Editing a minibinder against a bacterial cold shock domain

The target was a cold shock domain-containing protein from Bacillota, possibly just one domain of it, with the sequence: MQGQVKWFSSEKGYGFISCEEVENDIYVHFSDIQMKGYRTLEENDFVEFEYDEEMKKAVNVLKVSAPENTEEFNDAE

The starting design was a helical minibinder of 77 residues: GEEEEIYRFLGVPPSTPPIHIVLASRDLVRFHPESPERREEYRRELRRIGRLILRMLRRRGKRRLARMMREVIRELQ

Co-folded model of the target and the binder:
């Protein structure tokens, strides 16, 4: 599922993600970020993640590009 | 009050669910973001703040989270 970083503290290593599919903000910890080169999140970053509903936290977090409406377009069209 | 002190220390909003309070506490004990001195400072504060958190969890009847928090406190030694 995809969300947007609401805030992240690089000093403490945690923050929260907002996601339209989940009513409350979602906890994210630095150790759950799966990124090369950058282990930090910033406000308004877009992320893809798995939601642990029992613990109400994000796991396997990947920083991604902003969502697009036309990802299905091909050259033949 | 005690709950305000908890929220201020963790840097989380007052509406933060108890499970996220426990997760943030546990991660501060285990994870060192940038500085050994900062990690030790957080661990020192959590020796006191952890007892406030445990009291809050017990008052709210959060038995599972209270058990988790006791383990966090034990890791502080």
């Amino acid at each position: 599922m995809q969300g947007q970083v609401k805030w992240f503290s690089s000093e403490k290593g945690y923050g929260f993600i907002s996601c339209e599919e989940v009513e409350n903000d979602i906890y994210v910890h630095f150790s759950d970020i799966q990124m090369k080169g950058y282990r930090t999140l910033e406000e308004n970053d877009f992320v893809e993640f798995e939601y642990d509903e029992e613990m109400k936290k994000a796991v396997n977090v990947l920083k991604v590009s902003a969502p697009e409406n036309t990802e299905e377009f091909n050259d033949a069209e | 009050g005690e709950e305000e002190e908890i929220y201020r220390f963790l840097g989380v909003p007052p509406s933060t669910p108890p499970i996220h309070i426990v997760l943030a506490s546990r991660d501060l004990v285990r994870f060192h973001p940038e500085s050994p001195e900062r990690r030790e400072e957080y661990r020192r504060e959590l020796r006191r703040i952890g007892r406030l958190i445990l009291r809050m969890l017990r008052r709210r009847g959060k038995r599972r989270l209270a058990r988790m928090m006791r383990e966090v406190i034990r890791e502080l030694q």

All structures and binding effects described here were predicted by computation, and none was measured.

The binder rested mainly on its second helix, which lay across the target's strands. Binder H20, A24, D27 and L28 met an aromatic patch formed by target Y14, F16, Y27 and H29. Binder I19 and L23 lay against the target's M55–K57 stretch, and F31 covered target H29, F30 and S31. The first helix made backbone hydrogen bonds to target K12 and Y14, while the third and fourth reached target E11 and E54. Every edit below was made in the binder.

1. P36→G replaced a loop proline that had no lasting contact with the target. The variant ranked higher than the start and became the running best. G36 made no contact either, and binder R38 and Y42 lost their polar links to target E11, with Y42 also leaving target K12. A more flexible loop may have let the helices settle differently, but the contacts did not explain the gain.

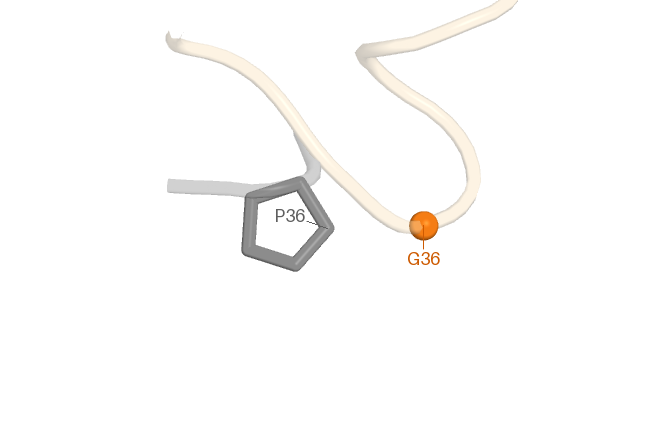
P36→G, with the old binder laid onto the new pose, the old side chain gray and the new residue orange; target residues are blue in close-ups, but none is near enough to appear here. These views use one predicted model apiece and draw its polar contacts as dashes; the text goes by what most predictions agree on, which may be fewer bonds.

2. H20→M changed a second-helix histidine that packed against target F16 and Y27 and hydrogen-bonded to the backbone of target K56. The calculation strongly disfavored it. Methionine kept only the F16 contact, and binder V12 lost touch with target W7. A flexible, nonpolar chain probably could not replace a ring that both fitted against aromatics and supplied a hydrogen bond.

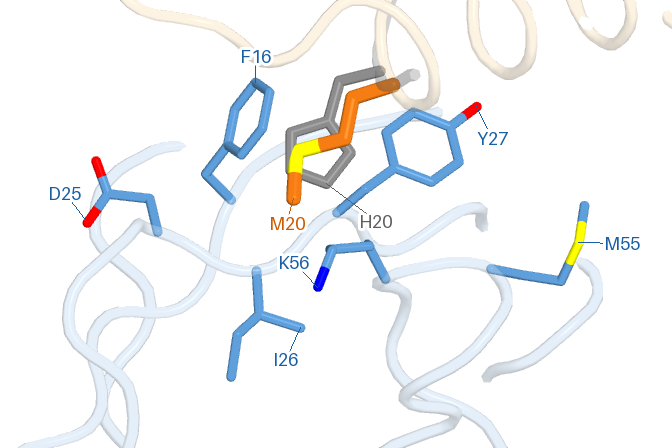
H20→M beside target F16, Y27 and K56.

3. P17→L altered the loop before the second helix, where proline had no steady partner on the target. This edit was predicted to be advantageous and joined G36 in the running best. Leucine packed against target N24, and binder H20 now packed against target K56 as well. The longer side chain seemed to extend the interface at its edge.

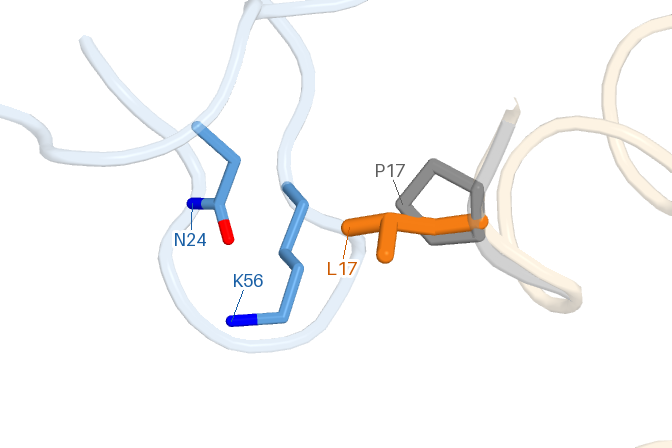
P17→L with target N24 and K56.

4. L23→F enlarged a second-helix residue nestled against target Y27, M55 and K57. The variant was inferior by the score and was dropped. Phenylalanine had the same partners, but binder I19 and H20 both stopped packing against target K56. The rigid ring may have propped the helix away from that stretch.

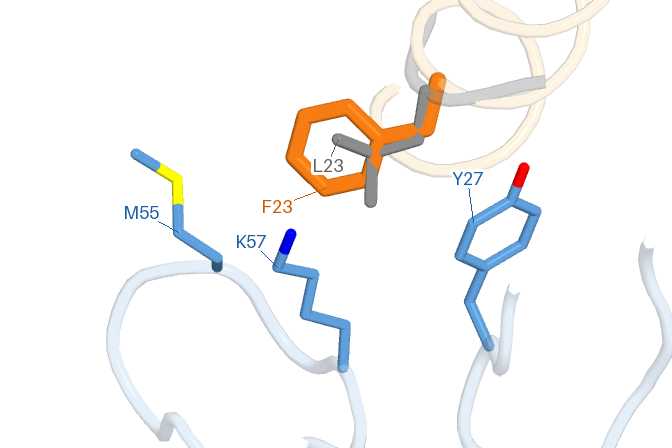
L23→F among target Y27, M55 and K57.

5. G11→Y/H20→W/F31→R combined edits to a loop glycine that grazed target W7 and K12, the histidine beside target F16, Y27 and K56, and the phenylalanine on target H29, F30 and S31. It ranked far lower than the running best. No reliable pose emerged. Tryptophan may have been too large for the histidine's site, although any of the edits could have been responsible.

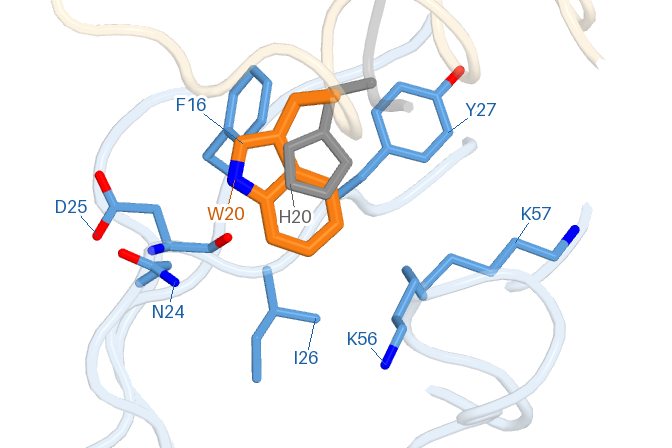
H20→W near target F16, Y27 and K56.

6. R26→P removed a second-helix arginine that sat close to the like charge of target K57. The edit was predicted to be severely damaging, and the binder could no longer be placed with confidence. Proline lacks the backbone NH that a helix needs, so distortion of the main binding helix probably outweighed any relief from repulsion.

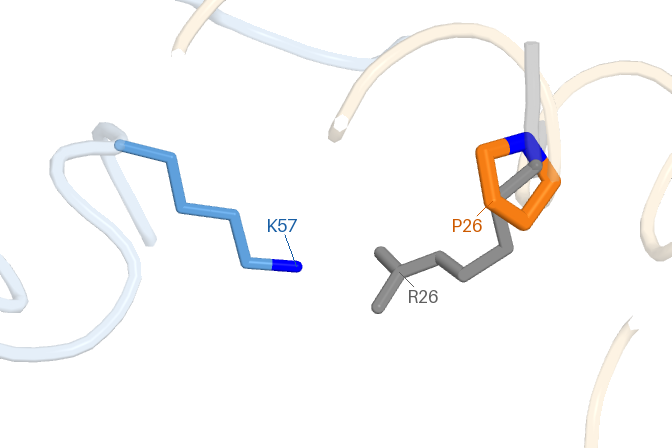
R26→P with target K57.

7. T16→L changed a loop threonine that only brushed target F16. The result was expected to be a weaker binder than the running best. Yet leucine packed against F16, binder L17 reached target K56, and binder R64 gained a salt bridge to target E54. These added contacts did not account for the decline; threonine may have suited the loop's shape better.

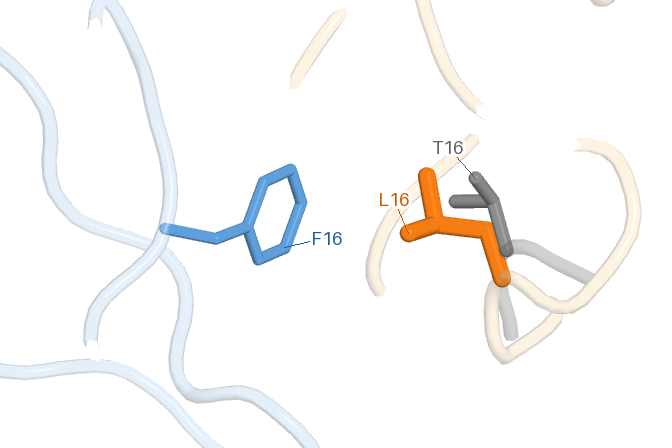
T16→L next to target F16.

8. L10→A/A24→K/D27→Y involved the first-helix leucine whose backbone hydrogen-bonded to target Y14, the alanine packed against that same tyrosine, and the aspartate that hydrogen-bonded to target Y27 and lay against target H29. The calculation disfavored this variant heavily and gave no dependable pose. Larger side chains at binder positions 24 and 27 could have crowded the aromatic patch, but their effects were not separated from that of the shortened leucine.

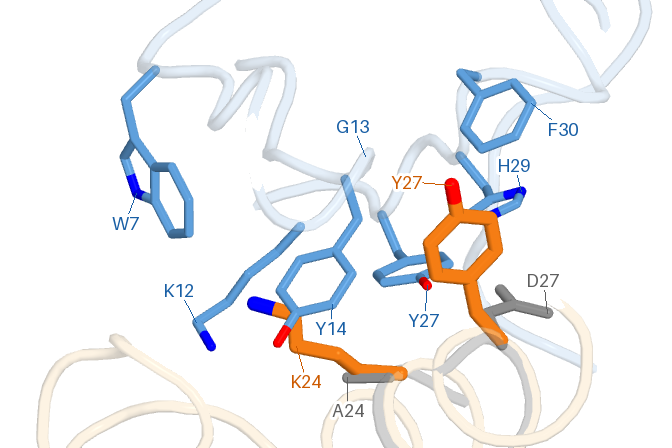
D27→Y and A24→K, laid onto the earlier design's pose, near target Y14, Y27 and H29.

9. H20→E put an acid in place of the histidine that contacted target F16, Y27 and K56. The variant ranked far lower, and its placement on the target was uncertain. Glutamate has no ring and cannot ordinarily donate a hydrogen bond, and burying its charge among aromatics would be costly. As with methionine, histidine's pairing of shape and polarity appeared to be missing.

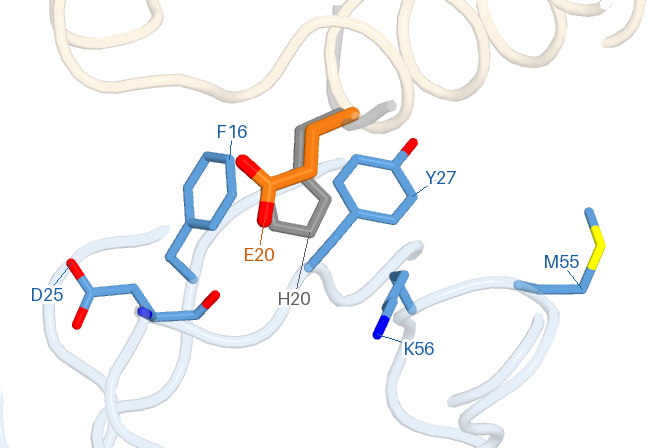
H20→E with target F16, Y27 and K56.

10. S25→I/F31→D/R39→N changed the phenylalanine on target H29, F30 and S31, along with second- and third-helix residues that had no stable target contact. The variant was superior by the score, and all three edits entered the running best. D31 hydrogen-bonded to target H29 and still packed against F30, while I25 and N39 stayed out of contact. A polar partner for the target's histidine was a plausible benefit, but the other edits could have helped through the binder's own fold.

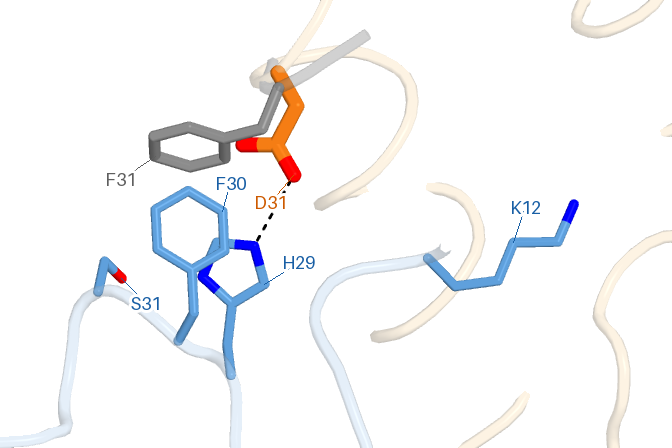
F31→D beside target H29, F30 and S31.

11. L17→T/H20→W/D27→N replaced the leucine on target N24, the histidine against target F16, Y27 and K56, and the aspartate at target Y27 and H29. A much weaker binder was predicted, with no trustworthy pose. Tryptophan at position 20 had now appeared in both this variant and variant 5, which cast suspicion on its bulk without isolating it.

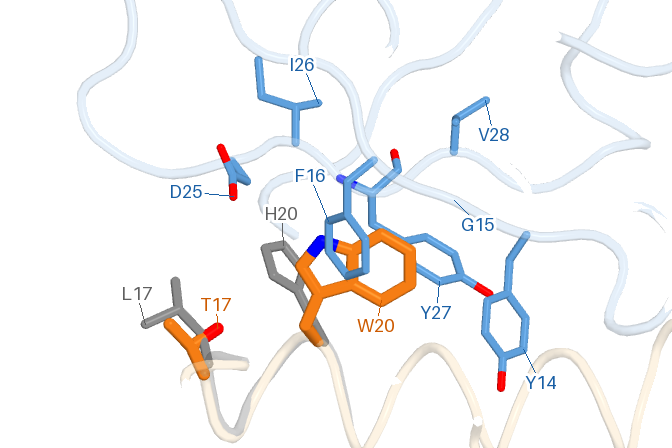
H20→W and L17→T, laid onto the earlier design's pose, near target Y14, F16 and Y27.

12. F9→Y/L17→K/L28→R edited the phenylalanine whose backbone hydrogen-bonded to target K12 and the leucines resting on target N24 and Y14. By the score, it was greatly inferior to the running best. The model found no convincing arrangement for the complex. Trading nonpolar packing for positive charges near target K12 and K56 may have hurt, though no single edit could be blamed.

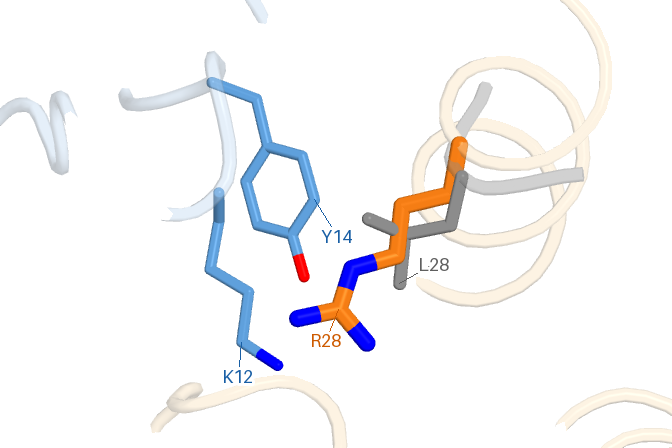
L28→R, laid onto the earlier design's pose, with target K12 and Y14.

13. V12→H swapped a loop valine that packed against target W7. This was predicted to be highly damaging. Histidine still touched W7 and also reached target F16, so lost contacts were not the explanation. Its polar ring may have been poorly accommodated in a spot suited to a compact hydrocarbon group.

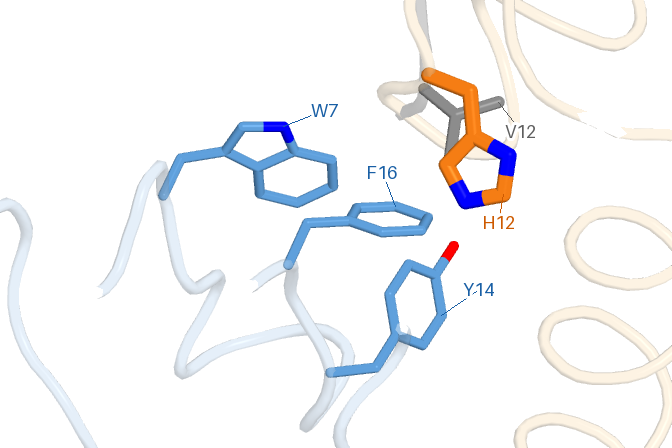
V12→H with target W7, Y14 and F16.

14. V12→I lengthened the same valine on target W7 by one carbon. The edit was predicted to be tolerated, ranking about level with the running best, which kept valine. Isoleucine preserved the W7 contact and added no others. Both residues are nonpolar and branch near the backbone, which probably made them interchangeable here.

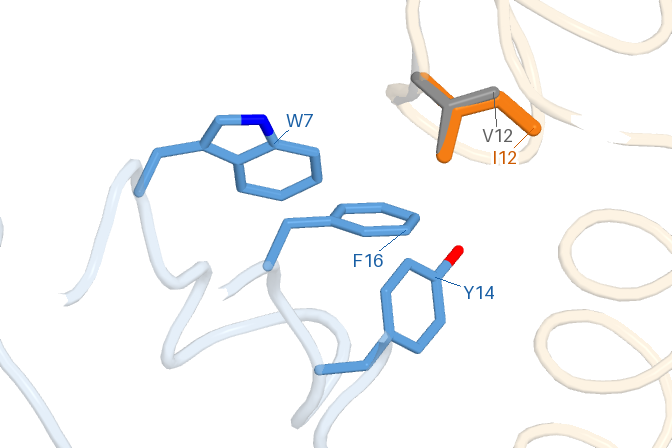
V12→I with target W7, Y14 and F16.

15. V12→D/L28→W/M68→W changed the valine on target W7, the leucine on target Y14 and a fourth-helix methionine on target M55. The variant ranked far lower and had no well-defined pose. Aspartate against W7 would conflict with the apparent nonpolar preference there, but either new tryptophan could also have caused crowding.

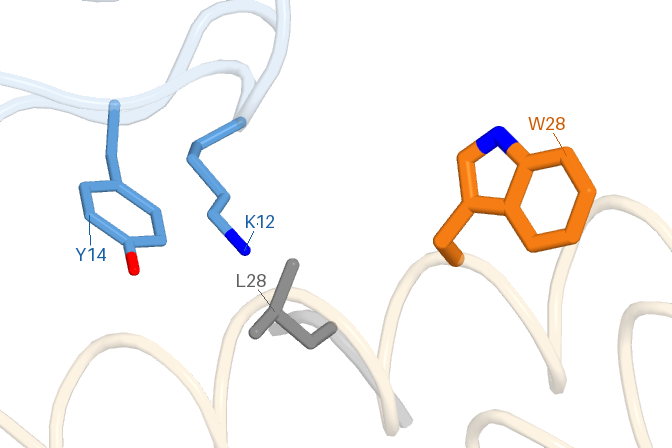
L28→W, laid onto the earlier design's pose, near target K12 and Y14.

16. L10→M/H20→L/R64→Y replaced the leucine backbone-bonded to target Y14, the histidine at target F16, Y27 and K56, and the fourth-helix arginine paired with target E54. The combination was strongly disfavored by the calculation. M10 kept the backbone bond and packed against Y14, and binder V12 reached target F16. However, L20 retained only F16, and Y64 had no steady partner. The losses at position 20 echoed variant 2, although the missing salt bridge may also have mattered.

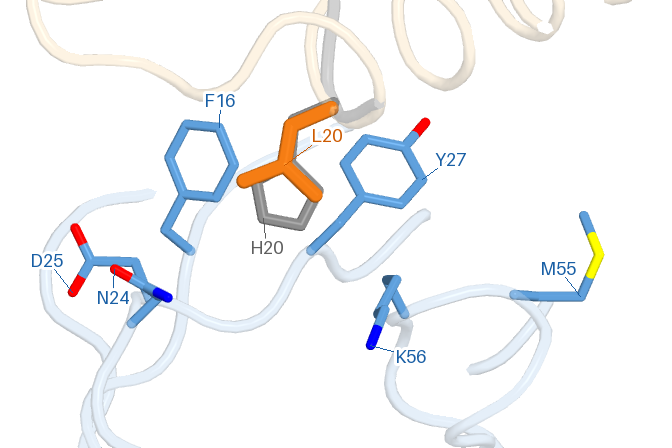
H20→L near target F16, Y27 and K56.

17. I19→F placed a ring where a second-helix isoleucine packed against target M55 and K56. The variant was expected to bind more weakly and was not kept. Its partners were unchanged, so the contacts offered no clear reason. As at position 23, a branched aliphatic chain may simply have fitted this stretch better.

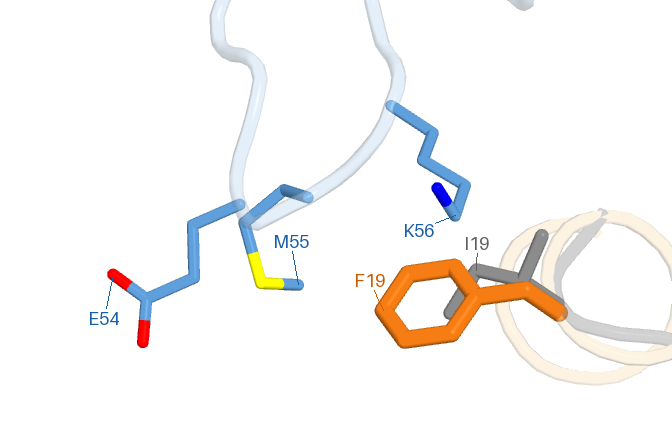
I19→F with target E54, M55 and K56.

18. L10→E introduced a charge at the first-helix residue whose backbone hydrogen-bonded to target Y14. It proved far inferior by the score, and the binding pose became unreliable. Glutamate has the same backbone groups, so the side chain probably mattered indirectly. Leucine may have supported the nonpolar packing that held this helix in position.

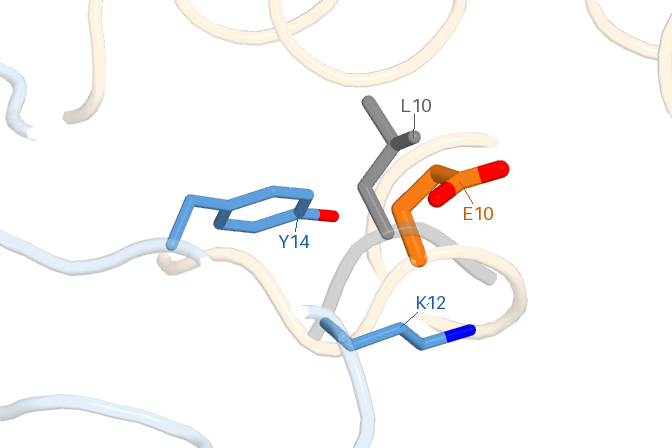
L10→E, laid onto the earlier design's pose, with target K12 and Y14.

The overall best was variant 10, which carried P17→L/S25→I/F31→D/P36→G/R39→N. It ranked far higher than the start, and its interface was predicted with confidence. Its sequence was: GEEEEIYRFLGVPPSTLPIHIVLAIRDLVRDHPESGERNEEYRRELRRIGRLILRMLRRRGKRRLARMMREVIRELQ

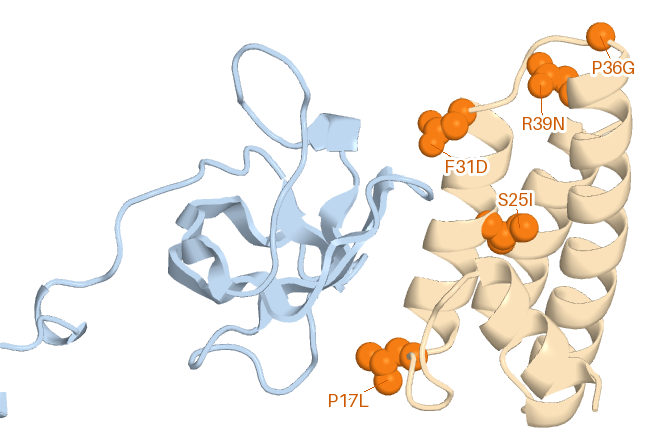
The whole final complex, with the target pale blue, the binder pale orange and side chains that differ from the start as orange spheres.

For this target, the predictions favored an unbroken helix across the aromatic patch. At binder position 20 they favored histidine, packed against target F16 and Y27 and hydrogen-bonded to the K56 backbone; every variant that replaced it ranked far lower. They preferred branched aliphatic residues at 19 and 23 along target M55–K57, valine or isoleucine at 12 against target W7, and leucine at 17 against target N24. Leucine at 10, threonine at 16 and glycine at 36 also outranked the alternatives tested singly.

The best model further placed binder A24 and L28 on target Y14, hydrogen-bonded D27 and D31 to target Y27 and H29 respectively, and set R64 and M68 against target E54 and M55. These positions were changed only in combinations, so their individual requirements remained less certain. The calculations argued against proline at 26 in the binding helix, acids at 10 or 20, and rings at 12, 19 or 23. Additional contacts alone did not ensure a higher rank.